# Design review: a minibinder for a bacterial nucleotidyltransferase

The starting design is an 81-residue minibinder whose two helices, joined by a loop, lie across a mostly helical surface of a bacterial nucleotidyltransferase. All structures and outcomes here are computed rather than measured, and real binding may differ.

Target sequence: MALNVDYLLRTAATLEQALLALEKTPSSEDILFDLYRNAAIKSFELSLETAGKLLRKALKLYVGSPRSVDALVFNDLLRHAGKHGLLDADGVERWLAYRANRNNTAHDYGEGFANDTLKLLPGYLADVRALAGKLQEVFDAAP

Starting design: SEEEDAANARALELFGQFLKILANLTELMGEMLEAAAEEGEEPAFTVEEVEGIVRFLVNKSFEFLRRFRERRAEQARRRAQ

Predicted complex (target, then binder):
């Protein structure tokens, strides 16, 4: 993957389209509502994985040791992003919560967990676009 | 009824929009897999995640289509009575 945020922004656009369509789905169409809810959740999951890969690439520019960054698990990537100013302290906490919710949806714990995750997605959409902007600045400044 | 026909048409329109979202997700995953291979890197997601997304969304699509056909058949039976 080239050092750019295009794929991450495309996951965000797909998530946004699913959320907008969900708003237009009548309550009488329970299967269609379920389709869009799950499309939003799957877009969110893909978006988180894409963000993790880009965070790893960005951190390799800061620390100069690719092997040490490759050993970091996702939550440590988020904490290092905070140390380098890609996220503020509140942002780190929100992203840790997004990661925790992704784990729940990956296990298909039922409609209740899906609905709880769905409530977070408008905030996630804003956060992922803000992170993409910061990441693009980092990539553009790289030698 | 005219109301049922309008609701059926709206449901199909919404399903069509969902198919566009599914196409966007699959195209995105395909492009990301090709880019990772060209760069000699691991993709951002696992094979299991690709399988999960594809299987889940396809199965839900079949569930909608099955329920929609049953809905249309029920409506047709009531109109024939």
């Amino acid at each position: 993957m080239a050092l750019n945020v295009d794929y991450l922004l495309r996951t965000a656009a797909t998530l946004e389209q699913a959320l907008l369509a969900l708003e237009k789905t009548p309550s009488s169409e329970d299967i269609l509502f379920d389709l869009y809810r799950n499309a939003a959740i799957k877009s969110f999951e893909l978006s988180l994985e894409t963000a993790g890969k880009l965070l790893r690439k960005a951190l390799k520019l800061y620390v100069g040791s690719p092997r040490s960054v490759d050993a970091l698990v996702f939550n440590d990537l988020l904490r290092h992003a905070g140390k380098h100013g890609l996220l503020d302290a509140d942002g780190v906490e929100r992203w840790l919560a997004y990661r925790a919710n992704r784990n729940n949806t990956a296990h298909d714990y039922g409609e209740g967990f899906a609905n709880d995750t769905l409530k977070l997605l408008p905030g996630y959409l804003a956060d992922v676009r803000a992170l993409a902007g910061k990441l693009q600045e980092v990539f553009d400044a790289a030698p | 009824s005219e109301e049922e026909d309008a609701a059926n048409a709206r449901a199909l329109e919404l399903f069509g929009q969902f198919l566009k979202i599914l196409a966007n997700l699959t195209e995105l995953m395909g492009e990301m897999l090709e880019a990772a291979a060209e760069e000699g890197e691991e993709p951002a997601f696992t094979v299991e995640e690709v399988e999960g997304i594809v299987r889940f969304l396809v199965n839900k699509s079949f569930e909608f289509l099955r329920r929609f056909r049953e809905r249309r058949a029920e409506q047709a039976r009531r109109r024939a009575q």

On the binder's first helix, L14, F15, F18 and I21 cover a patch around target L32, L35, Y36 and A39, while L28, E31 and M32 meet target Y7. The loop passes target K53, and the second helix runs back from target K42 to I31 and E29. Each design is made from and compared with the template, the best design so far, beginning with this one. All mutations are in the binder.

1. I21->L alters a first-helix residue that rests against target Q17, A18 and Y36. The predicted effect is a tighter hold on the target. Leucine keeps those neighbors and also reaches target T14, so moving the branch farther from the backbone probably improves the fit. This design becomes the template.

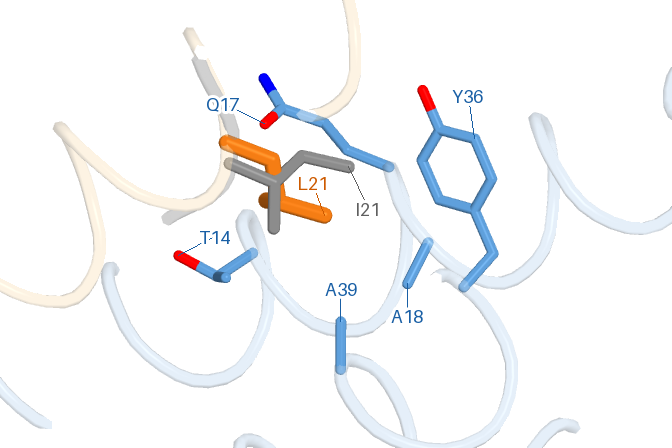
I21->L, with the old side chain in gray, the new one in orange, and target T14, Q17, A18, Y36 and A39 in blue. Dashes in these pictures mark polar contacts in a single prediction; the description keeps to bonds found in a majority of the models.

2. L21->Y + V47->P replaces the leucine lying on target T14, Q17, A18 and Y36, along with a second-helix valine that has no lasting target contact. The pair seems to enhance predicted affinity. Y21 packs against target T14, Q17, A18 and A39 and hydrogen-bonds to S43 and the A39 backbone, while P47 stays off the target. A ring that fills the site and anchors its hydroxyl is the likelier cause, though the proline may contribute. Both mutations enter the template.

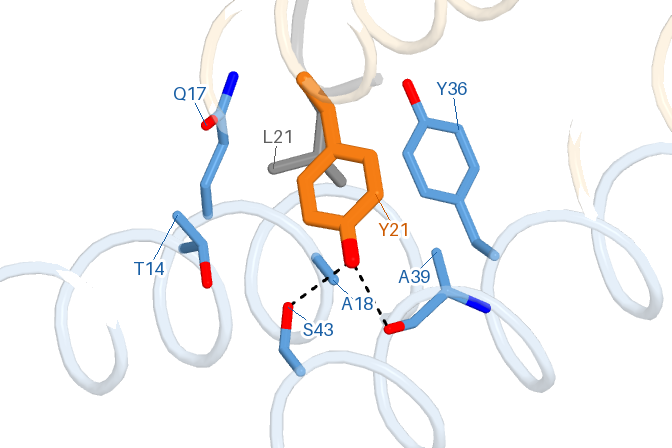
L21->Y among target T14, Q17, A18, Y36, A39 and S43.

3. Q17->E + Y21->V changes a glutamine hydrogen-bonded to target K24 and the tyrosine bonded to target A39 and S43. The modelled complex is likely looser than with the template. Binder E17 forms a salt bridge with target K24, but V21 retains only its packing against target Q17. The new charge pair apparently cannot make up for the missing ring and hydroxyl, and the template stands.

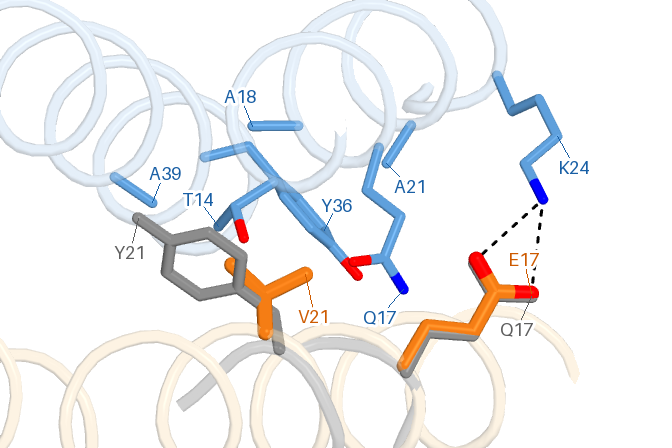
Q17->E + Y21->V near target T14, Q17, K24, Y36 and A39.

4. Y21->V alone removes the ring that spans the target from T14 to S43. Its expected effect is to weaken binding. Valine only grazes target T14, Q17, Y36 and A39 and has no side-chain group for hydrogen bonding. It appears too short for the site, which could also account for design 3. The template keeps Y21.

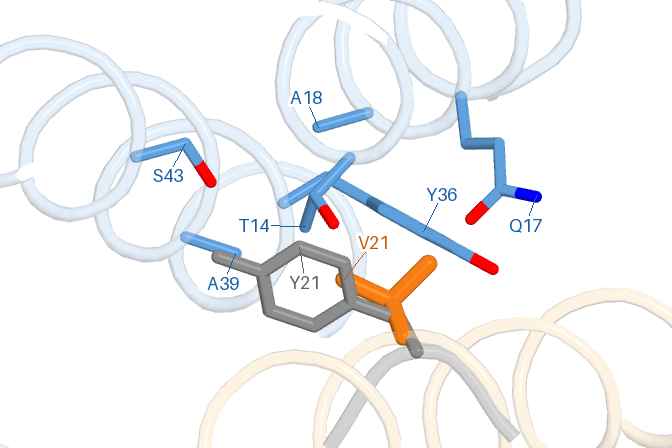
Y21->V with target T14, Q17, A18, Y36, A39 and S43.

5. Q17->V + E42->D replaces the hydrogen-bond partner of target K24 and shortens a loop residue whose backbone bonds to target K53. The computed hold is neither tighter nor looser. Binder V17 gives up its bond and merely brushes target Q17, A21 and Y36, while D42 preserves the backbone link. The bond to target K24 thus looks dispensable. Neither mutation is kept.

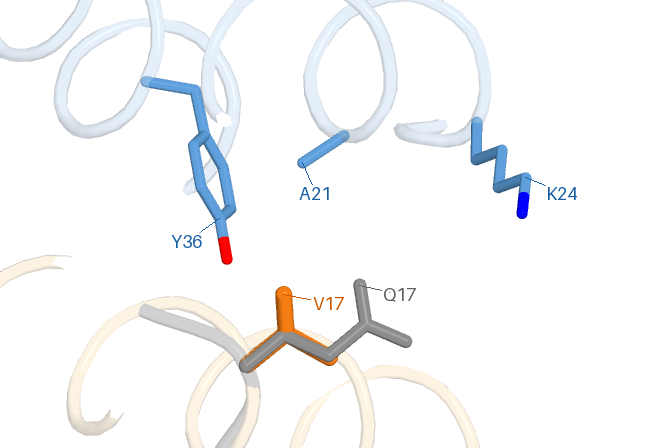
Q17->V beside target A21, K24 and Y36.

6. A44->K puts a long, positive side chain where a loop alanine touches target E49. It seems to diminish affinity in the prediction. The lysine lies against target K53 and close to target R56, and the backbone bond from binder E42 to target K53 disappears. Charge repulsion, extra bulk or both may unsettle the loop. A44 stays.

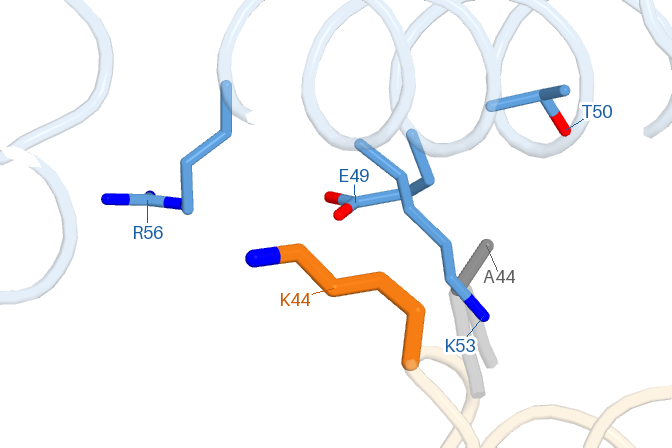
A44->K near target E49, T50, K53 and R56.

7. A35->E adds an acid late in the first helix, where alanine contacts target Y7. The complex is predicted to be about as tight as with the template. Glutamate still touches target Y7 but gains no salt bridge, and binder E39 loses its bridge to target K57. The position seems to tolerate the larger side chain without profiting from it, so the template is unchanged.

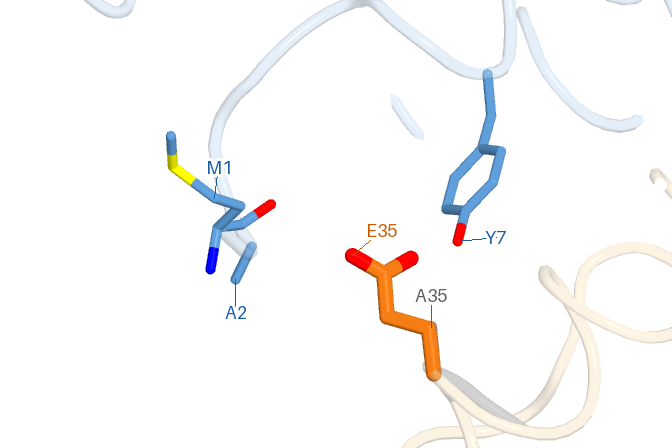
A35->E alongside target M1, A2 and Y7.

8. R10->S + Y21->V shortens an arginine that just reaches target K24 and the tyrosine anchored at target A39 and S43. Together they are expected to weaken binding. Binder S10 makes no persistent contact, and V21 only skims its site. Since valine alone also fares worse, the lost tyrosine is probably explanation enough. Neither mutation carries forward.

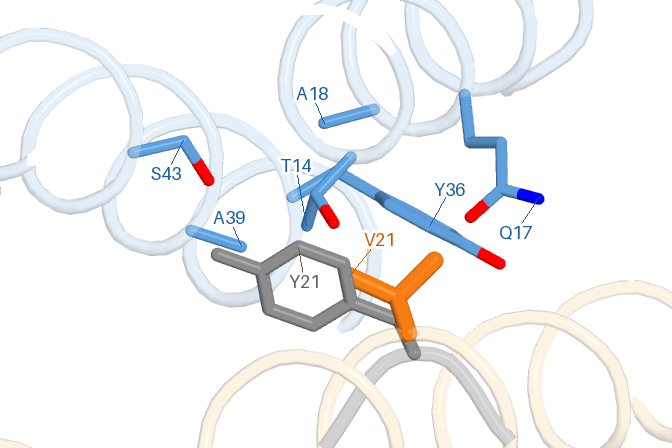
Y21->V facing target T14, Q17, A18, Y36, A39 and S43.

9. M32->D exchanges a first-helix methionine lying against target Y7 and T50 for a short acid. The modelled hold on the target is tighter. Aspartate touches target L46 and forms a salt bridge with target K53, while binder L14, F15 and F18 gain packing farther along the helix. A polar residue may suit this spot beside a lysine better than methionine, or let the helix settle differently. This design becomes the template.

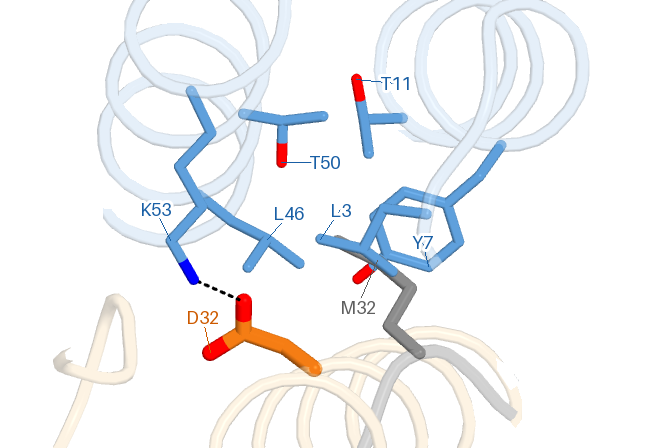
M32->D among target L3, Y7, T11, L46, T50 and K53.

10. L25->Y + R71->M changes a first-helix leucine touching target A39 and a second-helix arginine paired with target E29. Predicted affinity seems to fall. Y25 lies against target K42, S43 and L46 and hydrogen-bonds to the K42 backbone, but M71 loses contact with the target. The broken salt bridge is a plausible cause, although a cost from the tyrosine cannot be excluded. The template stands.

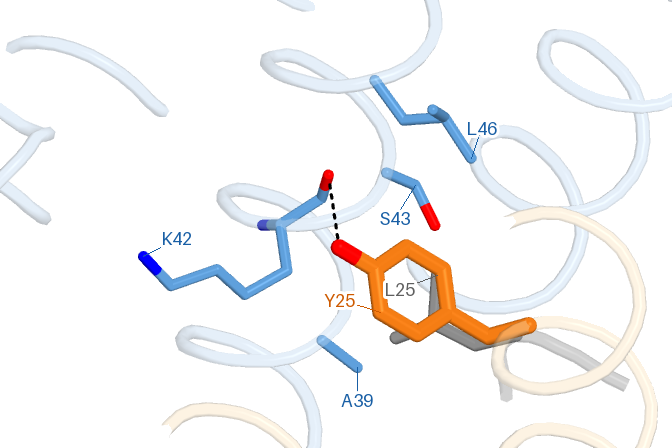
L25->Y with target A39, K42, S43 and L46.

11. A35->E returns on the template carrying D32, where the alanine touches target L3. The computed complex is likely no different in strength. Glutamate contacts target M1 and L3 and bonds to the A2 backbone, while binder E38 loses its bond to the backbone of target M1. This looks like an even trade at the target's amino terminus, and A35 remains.

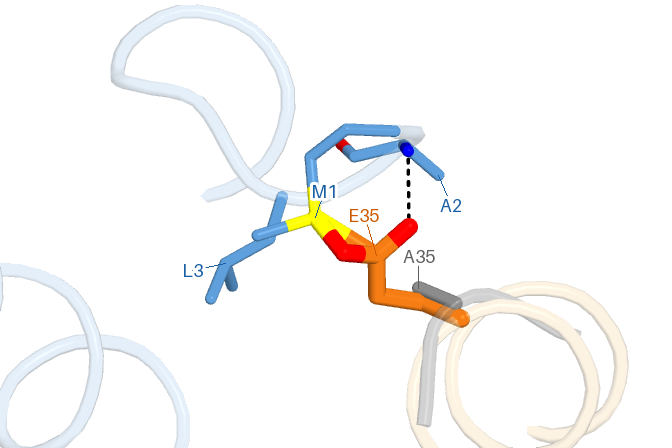
A35->E beside target M1, A2 and L3.

12. F56->Y adds a hydroxyl to a second-helix ring resting on target N38 and Y109. It is expected to leave binding as is. The tyrosine keeps target N38 and gains a hydrogen bond to target D34, but no longer packs against Y109. Gain and loss may cancel, and the template retains F56.

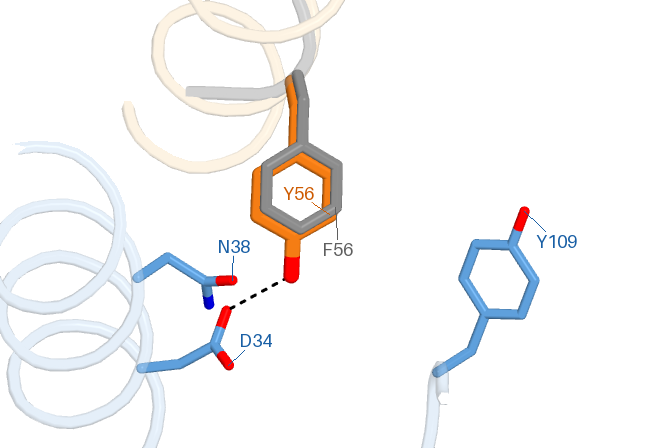
F56->Y near target D34, N38 and Y109.

13. D32->Q puts a neutral amide in place of the acid that touches target L46 and pairs with target K53. The predicted hold is neither tighter nor looser. Glutamine rests on target L3, and binder E41 now forms a salt bridge with target K53. A charge at position 32 therefore seems unnecessary, and the benefit in design 9 may come from replacing methionine with something polar. D32 stays.

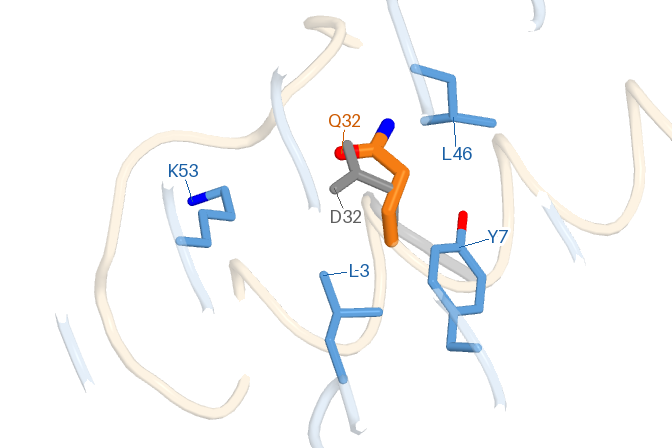
D32->Q with target L3, Y7, L46 and K53.

14. N24->E replaces a first-helix asparagine hydrogen-bonded to target T14. It seems to leave computed affinity intact. Glutamate loses that bond and makes only glancing contact with target T14 and Q17, which suggests that the bond contributes little. The mutation is not kept.

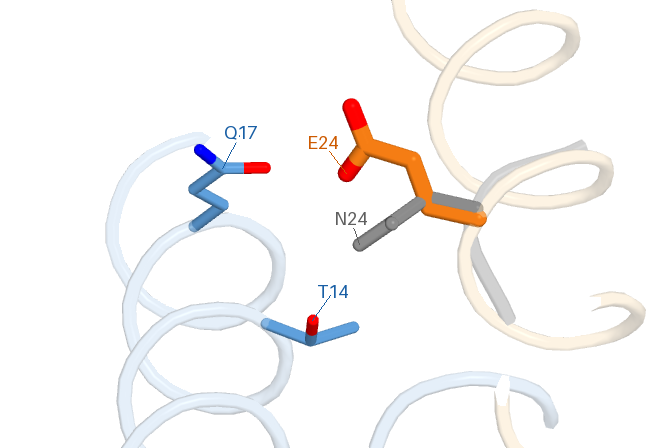
N24->E next to target T14 and Q17.

15. I53->V trims a second-helix side chain that leans on target K42. The modelled complex is likely as tight as with the template. Valine maintains the same contact, so isoleucine's extra carbon appears to add little. The template keeps I53.

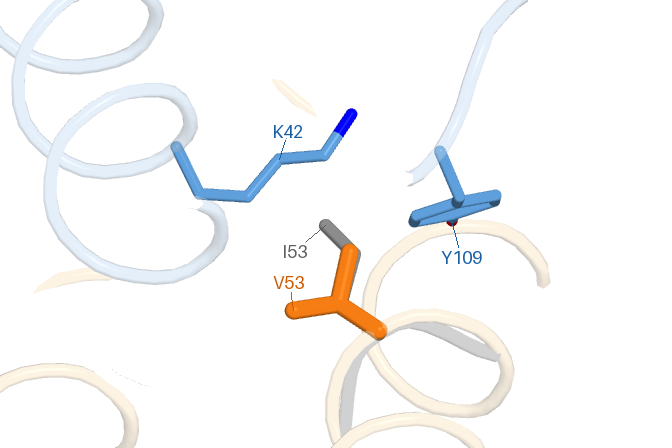
I53->V near target K42 and Y109.

16. Q17->Y + F18->W enlarges a glutamine now just brushing target Y36 and a phenylalanine seated on target L35, Y36 and A39. The pair is predicted to leave binding unchanged. Binder Y17 hydrogen-bonds to target Q17 and lies against target A21 and Y36, while W18 reproduces the old ring's contacts. Binder F15 parts from target L35, however, and Y21 loses its bond to the target A39 backbone, perhaps offsetting the gains. Neither mutation is adopted.

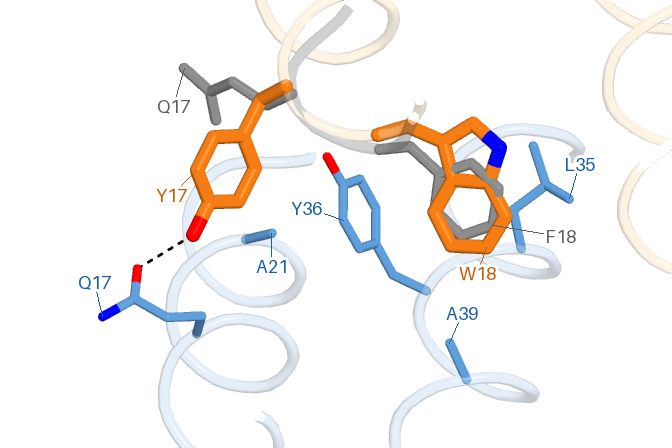
Q17->Y + F18->W among target Q17, A21, L35, Y36 and A39.

17. L25->F places a ring where leucine touches target A39. The expected hold on the target is about the same. Phenylalanine reaches target K42, S43 and L46, but binder F18, Y21 and N24 give up contacts nearby. A ring evidently can fit, which points to R71->M or the tyrosine hydroxyl as the likely problem in design 10. L25 remains.

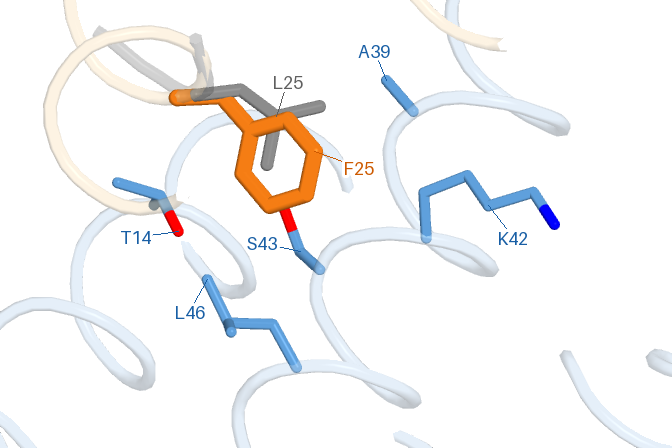
L25->F with target T14, A39, K42, S43 and L46.

18. L14->F + A44->Y enlarges a first-helix leucine lying on target K24, T25 and L32 and the loop alanine touching target L46 and E49. The pair seems to diminish predicted affinity greatly. F14 trades target L32 for P26. Y44 contacts target E45, E49 and R102 and hydrogen-bonds to R102, yet binder E42 loses its backbone bond to target K53. The same loss accompanies A44->K, suggesting that bulk displaces the loop, though F14 may share the blame. The template stands.

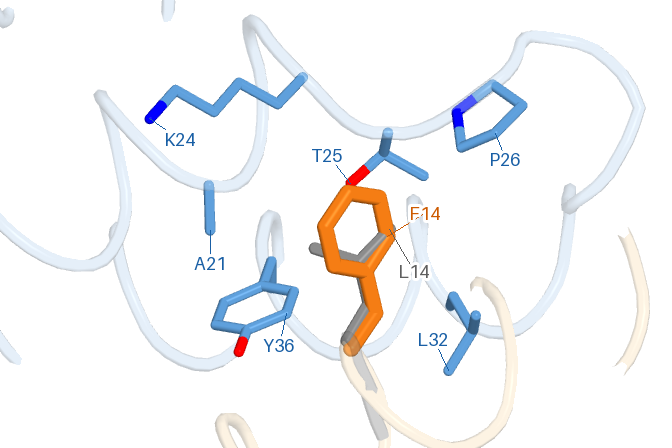
L14->F near target K24, T25, P26, L32 and Y36.

The best design overall is design 9, which differs from the start by I21->Y + M32->D + V47->P. It is predicted to bind far better than the starting design, and its interface is modelled with confidence.

Final design: SEEEDAANARALELFGQFLKYLANLTELMGEDLEAAAEEGEEPAFTPEEVEGIVRFLVNKSFEFLRRFRERRAEQARRRAQ

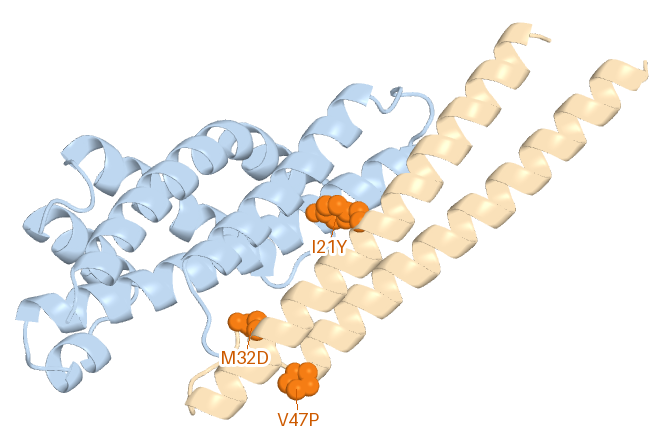
The whole final complex, with the target in pale blue, the binder in pale orange and the side chains that differ from the start as orange spheres.

The predictions most clearly favor tyrosine at binder position 21, where it packs among target T14, Q17, A18 and A39 and hydrogen-bonds to S43 and the A39 backbone. At position 32 they prefer aspartate to methionine, with glutamine doing about as well, and at loop position 44 they favor the small alanine. P47 makes no steady target contact, and its separate value is unknown.

Around these positions, the modelled interface uses hydrophobic binder residues L14, F15 and F18 on the target patch from L32 to A39, with L28, F45, I53, F56 and F64 extending the packing. Binder E31, E39, K60 and R71 complement target R10, K57, D34 and E29, respectively, although none of these pairs is tested alone. Similar hydrophobic or aromatic residues at 18, 25, 53 and 56 are tolerated without predicted gain, as are the substitutions at 24, 35 and 42 and valine or tyrosine at 17. The predictions argue against a short side chain at 21 and a bulky or positive one at 44, and, less certainly, against giving up the arginine at 71.